# Designing a nanobody against a DUF1488 domain-containing protein from Burkholderiales

Target sequence: MSTEAYFHGDSGTVRFWVQLDQAPIGAMVRKETLHYRYRPLAVNDDPLETYRDNAAEIDSAVRRRVAAGSAEPILLRDADIAPRPGAGTGR

Starting nanobody, numbered sequentially along the chain: EVQLVESGGGVVQPGGSLRLSCVASRISFRLYLMAWYRQTPGNQRDWLATIDISGSTKYADSVKGRFTVSRDNAKNTVYLQMNSLRPEDTALYYCRDLFRKYWGQGTLVTVSS

All structures and outcomes here come from comparing computed predictions, not from measurements.

## Candidate 1

Q: My colleague thinks histidine in place of the nanobody's Tyr32 weakens binding. Do you agree?

A: Yes, predicted binding is weaker than for the starting design, which remains the current lead. Tyr32, in CDR1, rests against target Tyr6, whereas the variant cannot be placed reliably. The smaller, more polar ring may be a poorer partner.

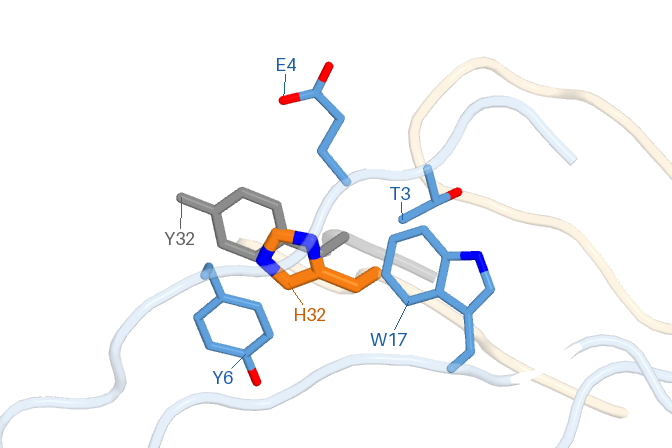
Histidine (orange) in place of Tyr32 (gray), with target Glu4, Tyr6 and Trp17 (blue). In every panel, a dashed line is a polar contact in that particular model; the discussion ignores those that don't recur across predictions.

## Candidate 2

Q: True or false: tryptophan in place of Tyr32, with alanine in place of Phe99, boosts the nanobody's affinity.

A: False; predicted affinity falls. Phe99, in CDR3, lies against target Tyr6, Arg15, Phe16 and Gly26, all in strands. Losing its ring could explain why no clear binding mode emerges, but the bulkier residue 32 may contribute.

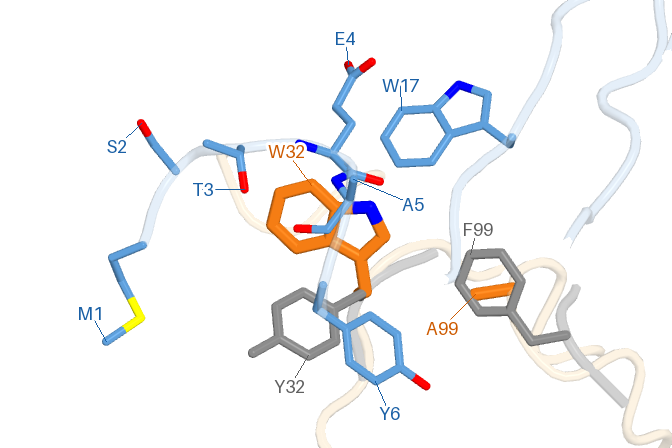
Tryptophan and alanine in place of Tyr32 and Phe99, overlaid near target Tyr6 and Trp17.

## Candidate 3

Q: Would leucine in place of Tyr32, with tyrosine in place of Leu33, mature the nanobody's affinity?

A: No, modelled affinity erodes. The original pair meets target Tyr6 and Trp17, respectively. Swapping the aromatic and aliphatic side chains leaves the docking uncertain, and neither substitution can be blamed alone.

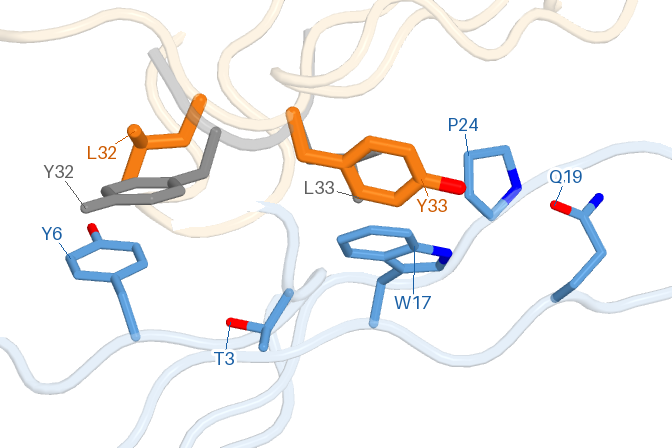
Leucine and tyrosine in place of Tyr32 and Leu33, overlaid near target Tyr6 and Trp17.

## Candidate 4

Q: I need a nanobody at least as good as the current lead. Does one with isoleucine in place of Leu33 clear that bar?

A: No, it is predicted to fall short. Isoleucine is similarly hydrophobic but branches nearer the backbone, which may fit target Trp17 less well. Without a dependable model of the complex, that remains a guess.

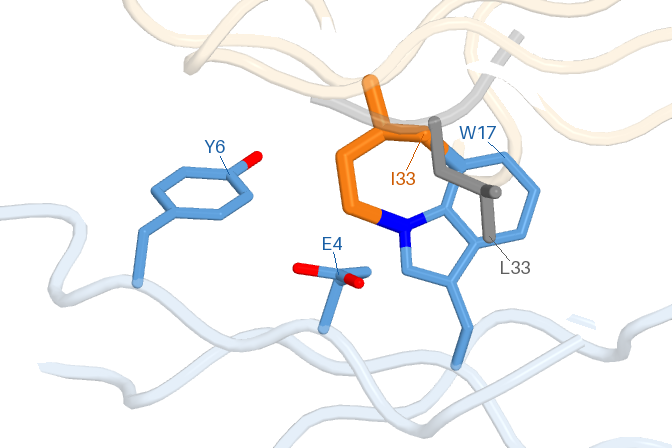
Isoleucine in place of Leu33, with target Glu4, Tyr6 and Trp17.

## Candidate 5

Q: Does glutamate in place of the nanobody's Thr50 weaken binding, as my colleague suspects?

A: Yes, the prediction agrees. Thr50, in CDR2, only grazes target Pro24, and the variant finds no convincing placement. A longer, charged side chain may be unwelcome beside that nonpolar ring.

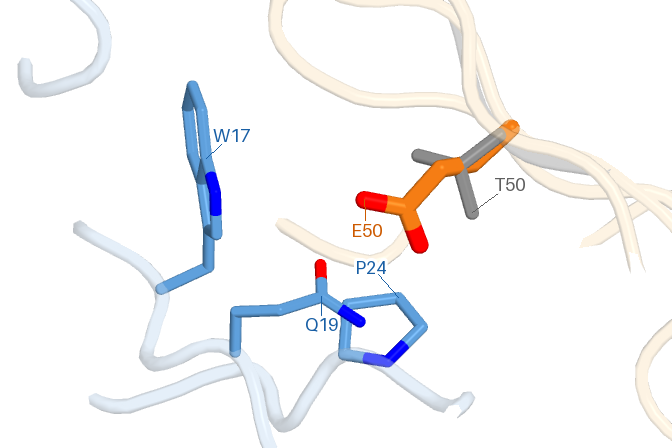
Glutamate in place of Thr50, overlaid near target Trp17, Gln19 and Pro24.

## Candidate 6

Q: True or false: leucine in place of Ile53 raises the nanobody's affinity.

A: False; computed affinity drops. Ile53, in CDR2, has no consistent target partner in the current lead, so contacts do not explain why the docking becomes unreliable.

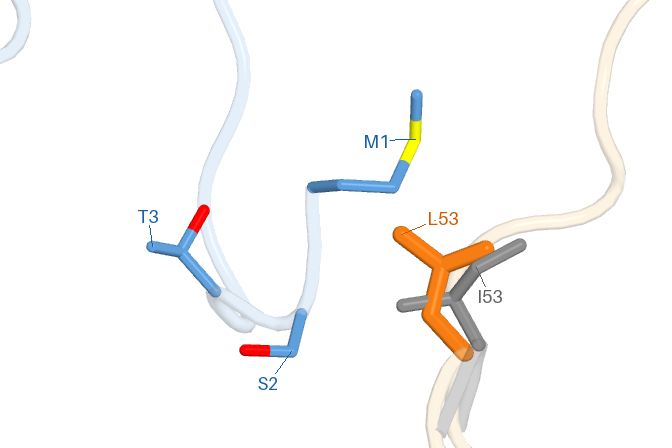
Leucine in place of Ile53, overlaid near target Met1, Ser2 and Thr3.

## Candidate 7

Q: Is glycine in place of the nanobody's Arg96 an affinity-maturing substitution?

A: No, it is expected to erode affinity. Arg96, in CDR3, forms a salt bridge with target Glu72. Glycine removes the charge and loosens the backbone, and either could account for the poorly defined complex.

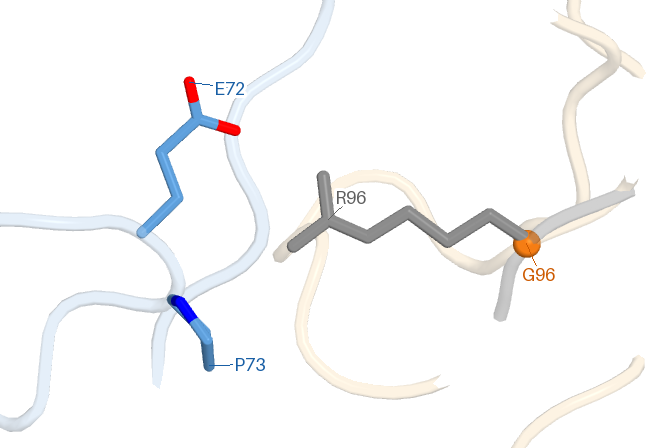
Glycine in place of Arg96, overlaid near target Glu72 and Pro73.

## Candidate 8

Q: Does a nanobody with tyrosine in place of Phe99 and lysine in place of Arg100 at least match the current lead?

A: No, its predicted binding falls short, and its position is uncertain. Tyrosine adds a hydroxyl to a closely packed ring, while lysine keeps the positive charge that sits near target Arg15. Their effects cannot be separated.

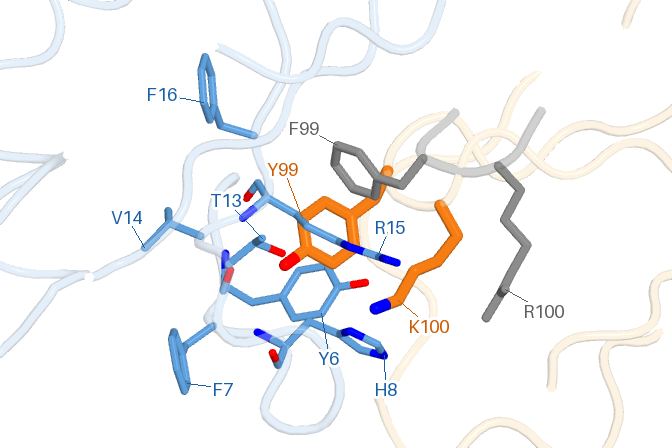
Tyrosine and lysine in place of Phe99 and Arg100, overlaid near target Tyr6, Arg15 and Phe16.

## Candidate 9

Q: My colleague expects a poorer nanobody with glutamate in place of Asp52 and isoleucine in place of Arg96. What is your opinion?

A: I agree: modelled binding weakens, with no trustworthy arrangement. Position 52, in CDR2, keeps the negative charge that lies near target Glu4, and isoleucine cannot form the salt bridge to target Glu72. That loss is a plausible cause, though not isolated here.

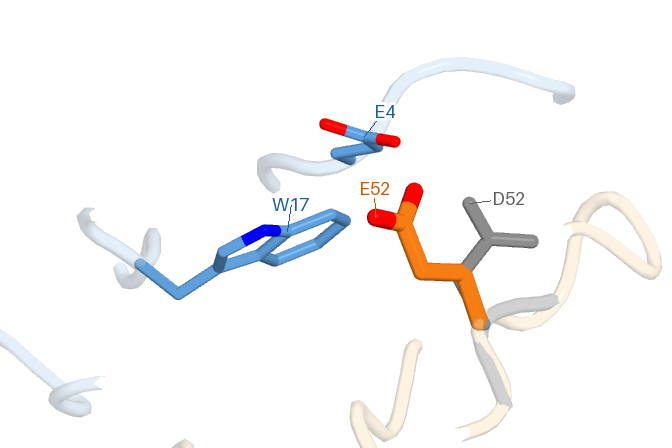
Glutamate in place of Asp52, overlaid near target Glu4 and Trp17.

## Candidate 10

Q: True or false: tryptophan in place of Phe99 strengthens the nanobody's binding.

A: False; predicted affinity declines, and the complex is ill defined. The larger ring system may not fit where phenylalanine nestles against the target's strands, so aromatic character alone seems insufficient.

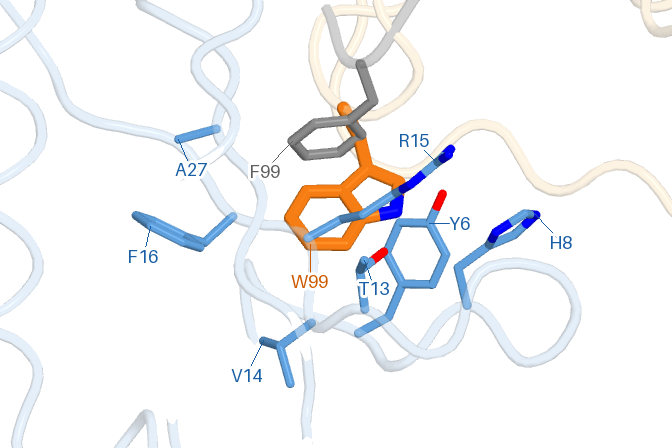
Tryptophan in place of Phe99, overlaid near target Tyr6, Arg15 and Phe16.

## Candidate 11

Q: Would tryptophan in place of the nanobody's Arg30 count as affinity maturation?

A: No, computed affinity erodes. Arg30, in CDR1, makes no lasting target contact, and the variant has no reliable placement. The contacts offer no explanation.

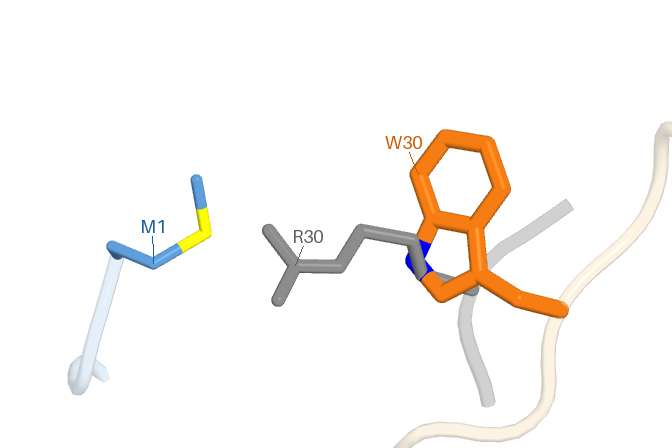
Tryptophan in place of Arg30, overlaid near target Met1.

## Candidate 12

Q: The current lead is my minimum standard. Does glutamate in place of its Phe99 meet it?

A: No, predicted binding falls below it. A charged side chain replaces the ring lying across the target's strands, and no clear docking remains. With the tryptophan result, this suggests that both hydrophobicity and size matter.

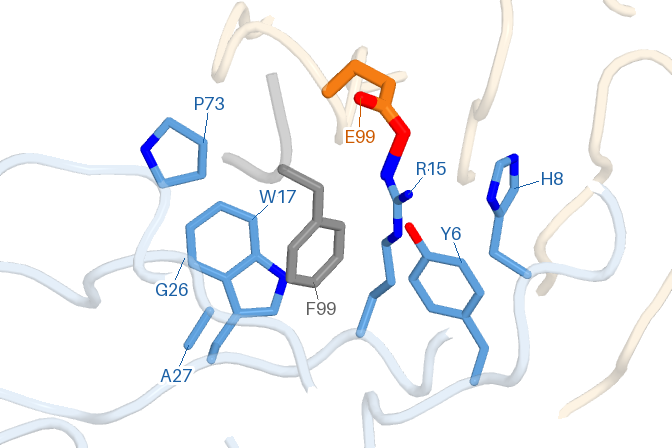
Glutamate in place of Phe99, with target Tyr6, Arg15 and Gly26.

## Candidate 13

Q: Is it true, as my colleague thinks, that tyrosine in place of the nanobody's Arg100 weakens binding?

A: No, it is predicted to bind more strongly and becomes the current lead. Arg100, in CDR3, sits near the likewise positive target Arg15. Neutral tyrosine only brushes target Pro73, so relief of repulsion is a likelier explanation than new packing.

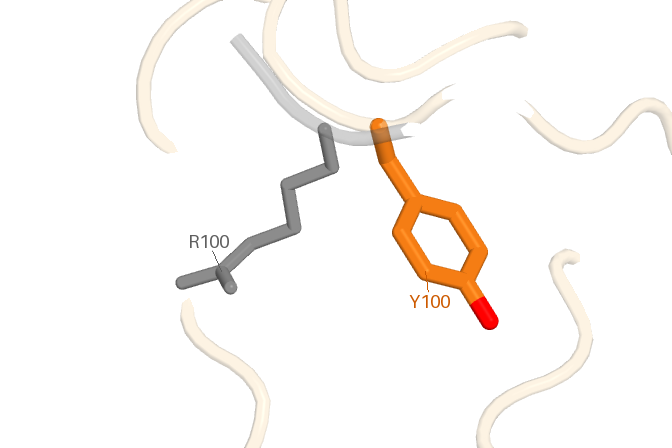
Tyrosine in place of Arg100, with no target residue near enough to draw.

## Candidate 14

Q: True or false: methionine in place of Leu33 boosts the current lead's affinity.

A: False; modelled affinity goes down, so leucine stays. Methionine still meets target Trp17, but the nanobody shifts and its Leu98 loses contact with target Pro24. Leucine's shape may help position the wider interface.

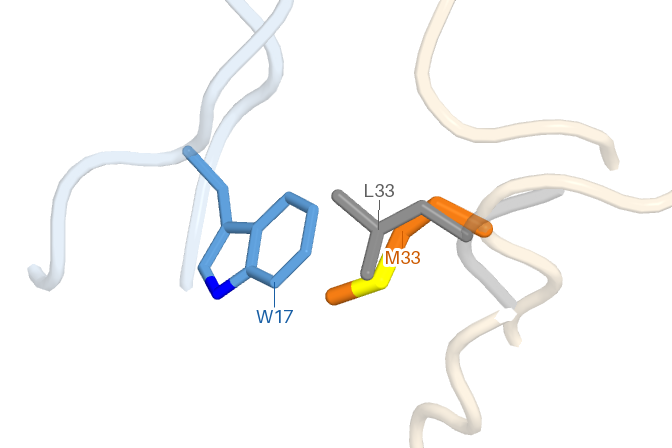
Methionine in place of Leu33, with target Trp17.

## Candidate 15

Q: Would asparagine in place of Ser54, with threonine in place of Ser56, mature the current lead's affinity?

A: No, predicted affinity erodes sharply. Of these CDR2 serines, Ser54 just reaches target Thr3 and Ser56 has no regular partner. Such sparse contacts explain neither the large loss nor the uncertain docking.

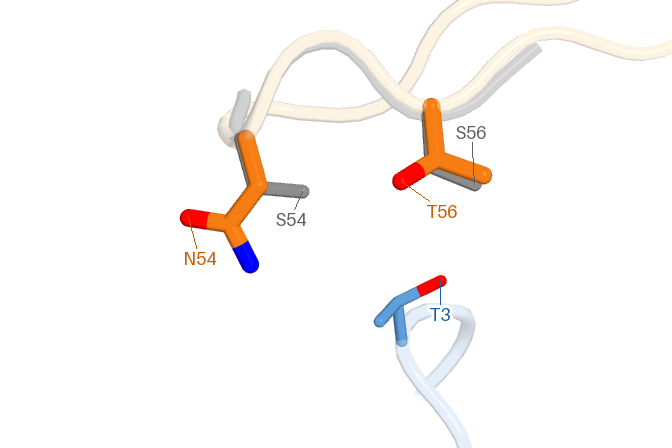
Asparagine and threonine in place of Ser54 and Ser56, overlaid near target Thr3.

## Candidate 16

Q: Is a nanobody with histidine in place of Tyr32 and glutamine in place of Phe99 at least as good as the current lead?

A: No, it is predicted to fall far short. Both original rings touch target Tyr6, and their more polar replacements yield no credible complex. Lost hydrophobic packing is a likely cause, though each substitution's share is unknown.

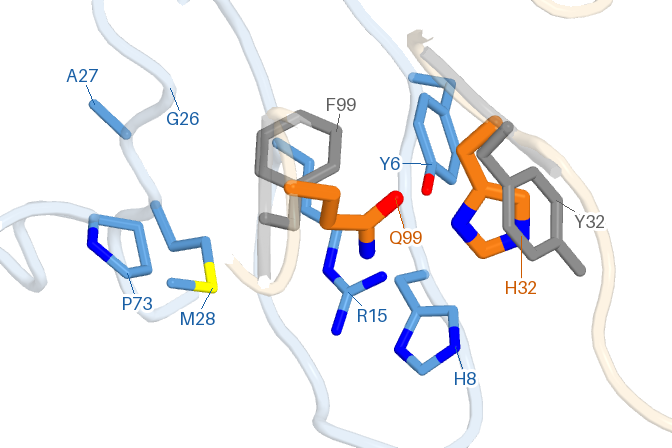
Histidine and glutamine in place of Tyr32 and Phe99, overlaid near target Tyr6, Arg15 and Gly26.

## Candidate 17

Q: My colleague believes serine in place of Asp52 weakens the current lead. Is that so?

A: No, computed binding strengthens, and serine is carried forward. Asp52 only skims target Thr3 and Glu4, whereas serine sits against Glu4 and hydrogen-bonds to it. Nanobody Ser54 also gains a hydrogen bond to that glutamate, and nanobody Arg96 gains packing against target Glu72. Removing a negative charge probably lets CDR2 approach.

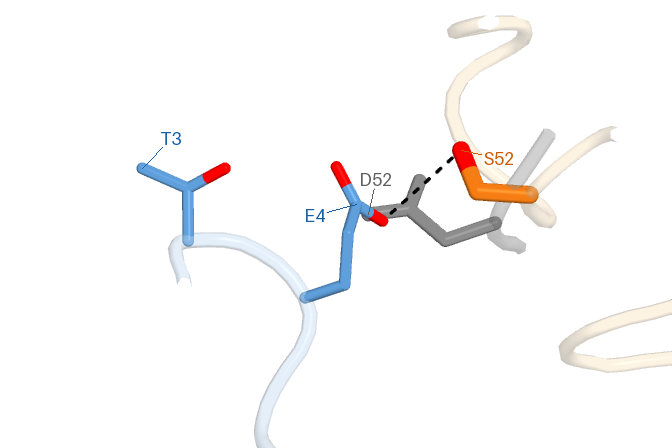
Serine in place of Asp52, with target Thr3 and Glu4.

## Candidate 18

Q: True or false: threonine in place of Ser52, with glycine in place of Lys101, raises the current lead's affinity.

A: True; predicted affinity rises greatly, and both are kept. Threonine stays against target Glu4 but loses serine's hydrogen bond. Position 101, in CDR3, trades a faint contact with target Pro73 for one with Glu72.

The nanobody also shifts. Its Leu31 gains packing and a backbone hydrogen bond with target Tyr6, and its Leu33 reaches target Met1. Its Tyr32, Trp47 and Lys58 lose packing against target Tyr6, Pro24 and Gln19, respectively. This repositioning may underlie the gain, which cannot be credited to either substitution alone.

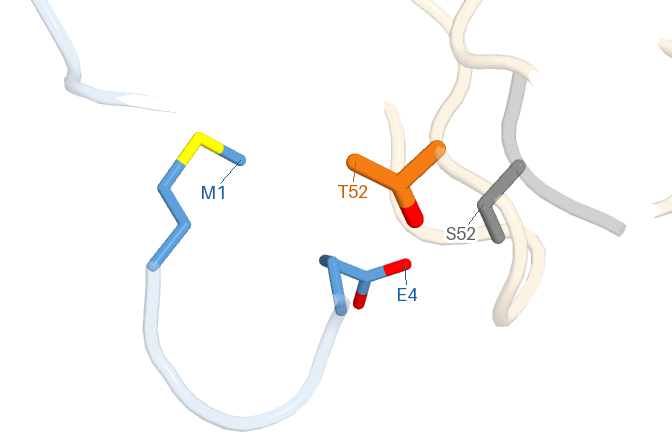
Threonine in place of Ser52, with target Met1 and Glu4.

## What this target wants from a binder

Candidate 18 is the best overall and is predicted to bind far better than the start, with a confidently modelled interface. It carries threonine in place of Asp52, tyrosine in place of Arg100 and glycine in place of Lys101.

Final sequence: EVQLVESGGGVVQPGGSLRLSCVASRISFRLYLMAWYRQTPGNQRDWLATITISGSTKYADSVKGRFTVSRDNAKNTVYLQMNSLRPEDTALYYCRDLFYGYWGQGTLVTVSS

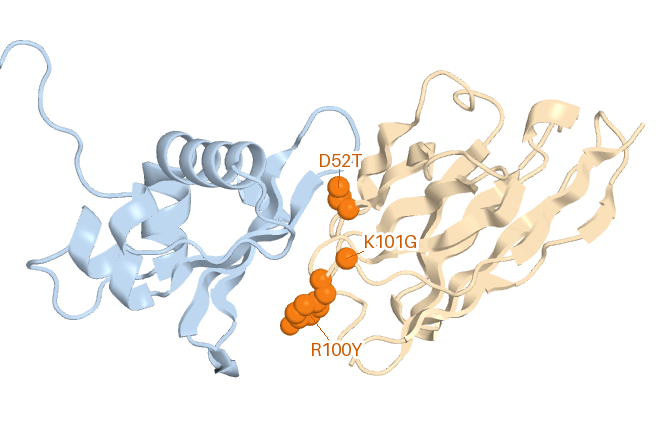
The final complex, with the target pale blue, the nanobody pale orange and the substituted side chains as orange spheres.

The predictions favor a closely fitted hydrophobic center. Nanobody Phe99 now lies against target Arg15, Trp17, Gly26, Ala27, Met28 and Pro73, and nanobody Leu33 against target Met1, Glu4, Trp17 and Pro24. The nanobody's Leu31, Ile53 and Leu98 add packing and backbone hydrogen bonds.

Around that center, they favor compatible charges: arginine at 96 for target Glu72, tyrosines at 32 and 100 to hydrogen-bond with target Arg15, and small, neutral hydroxyl side chains at 52 and 54 beside target Glu4. Glycine at 101 is supported only together with threonine at 52.

They argue against like charges facing target Glu4 or Arg15, glutamate at nanobody position 50, and losing the salt bridge. At the nanobody's Leu33, Ile53 and Phe99, even the chemically similar replacements tried are predicted to weaken binding.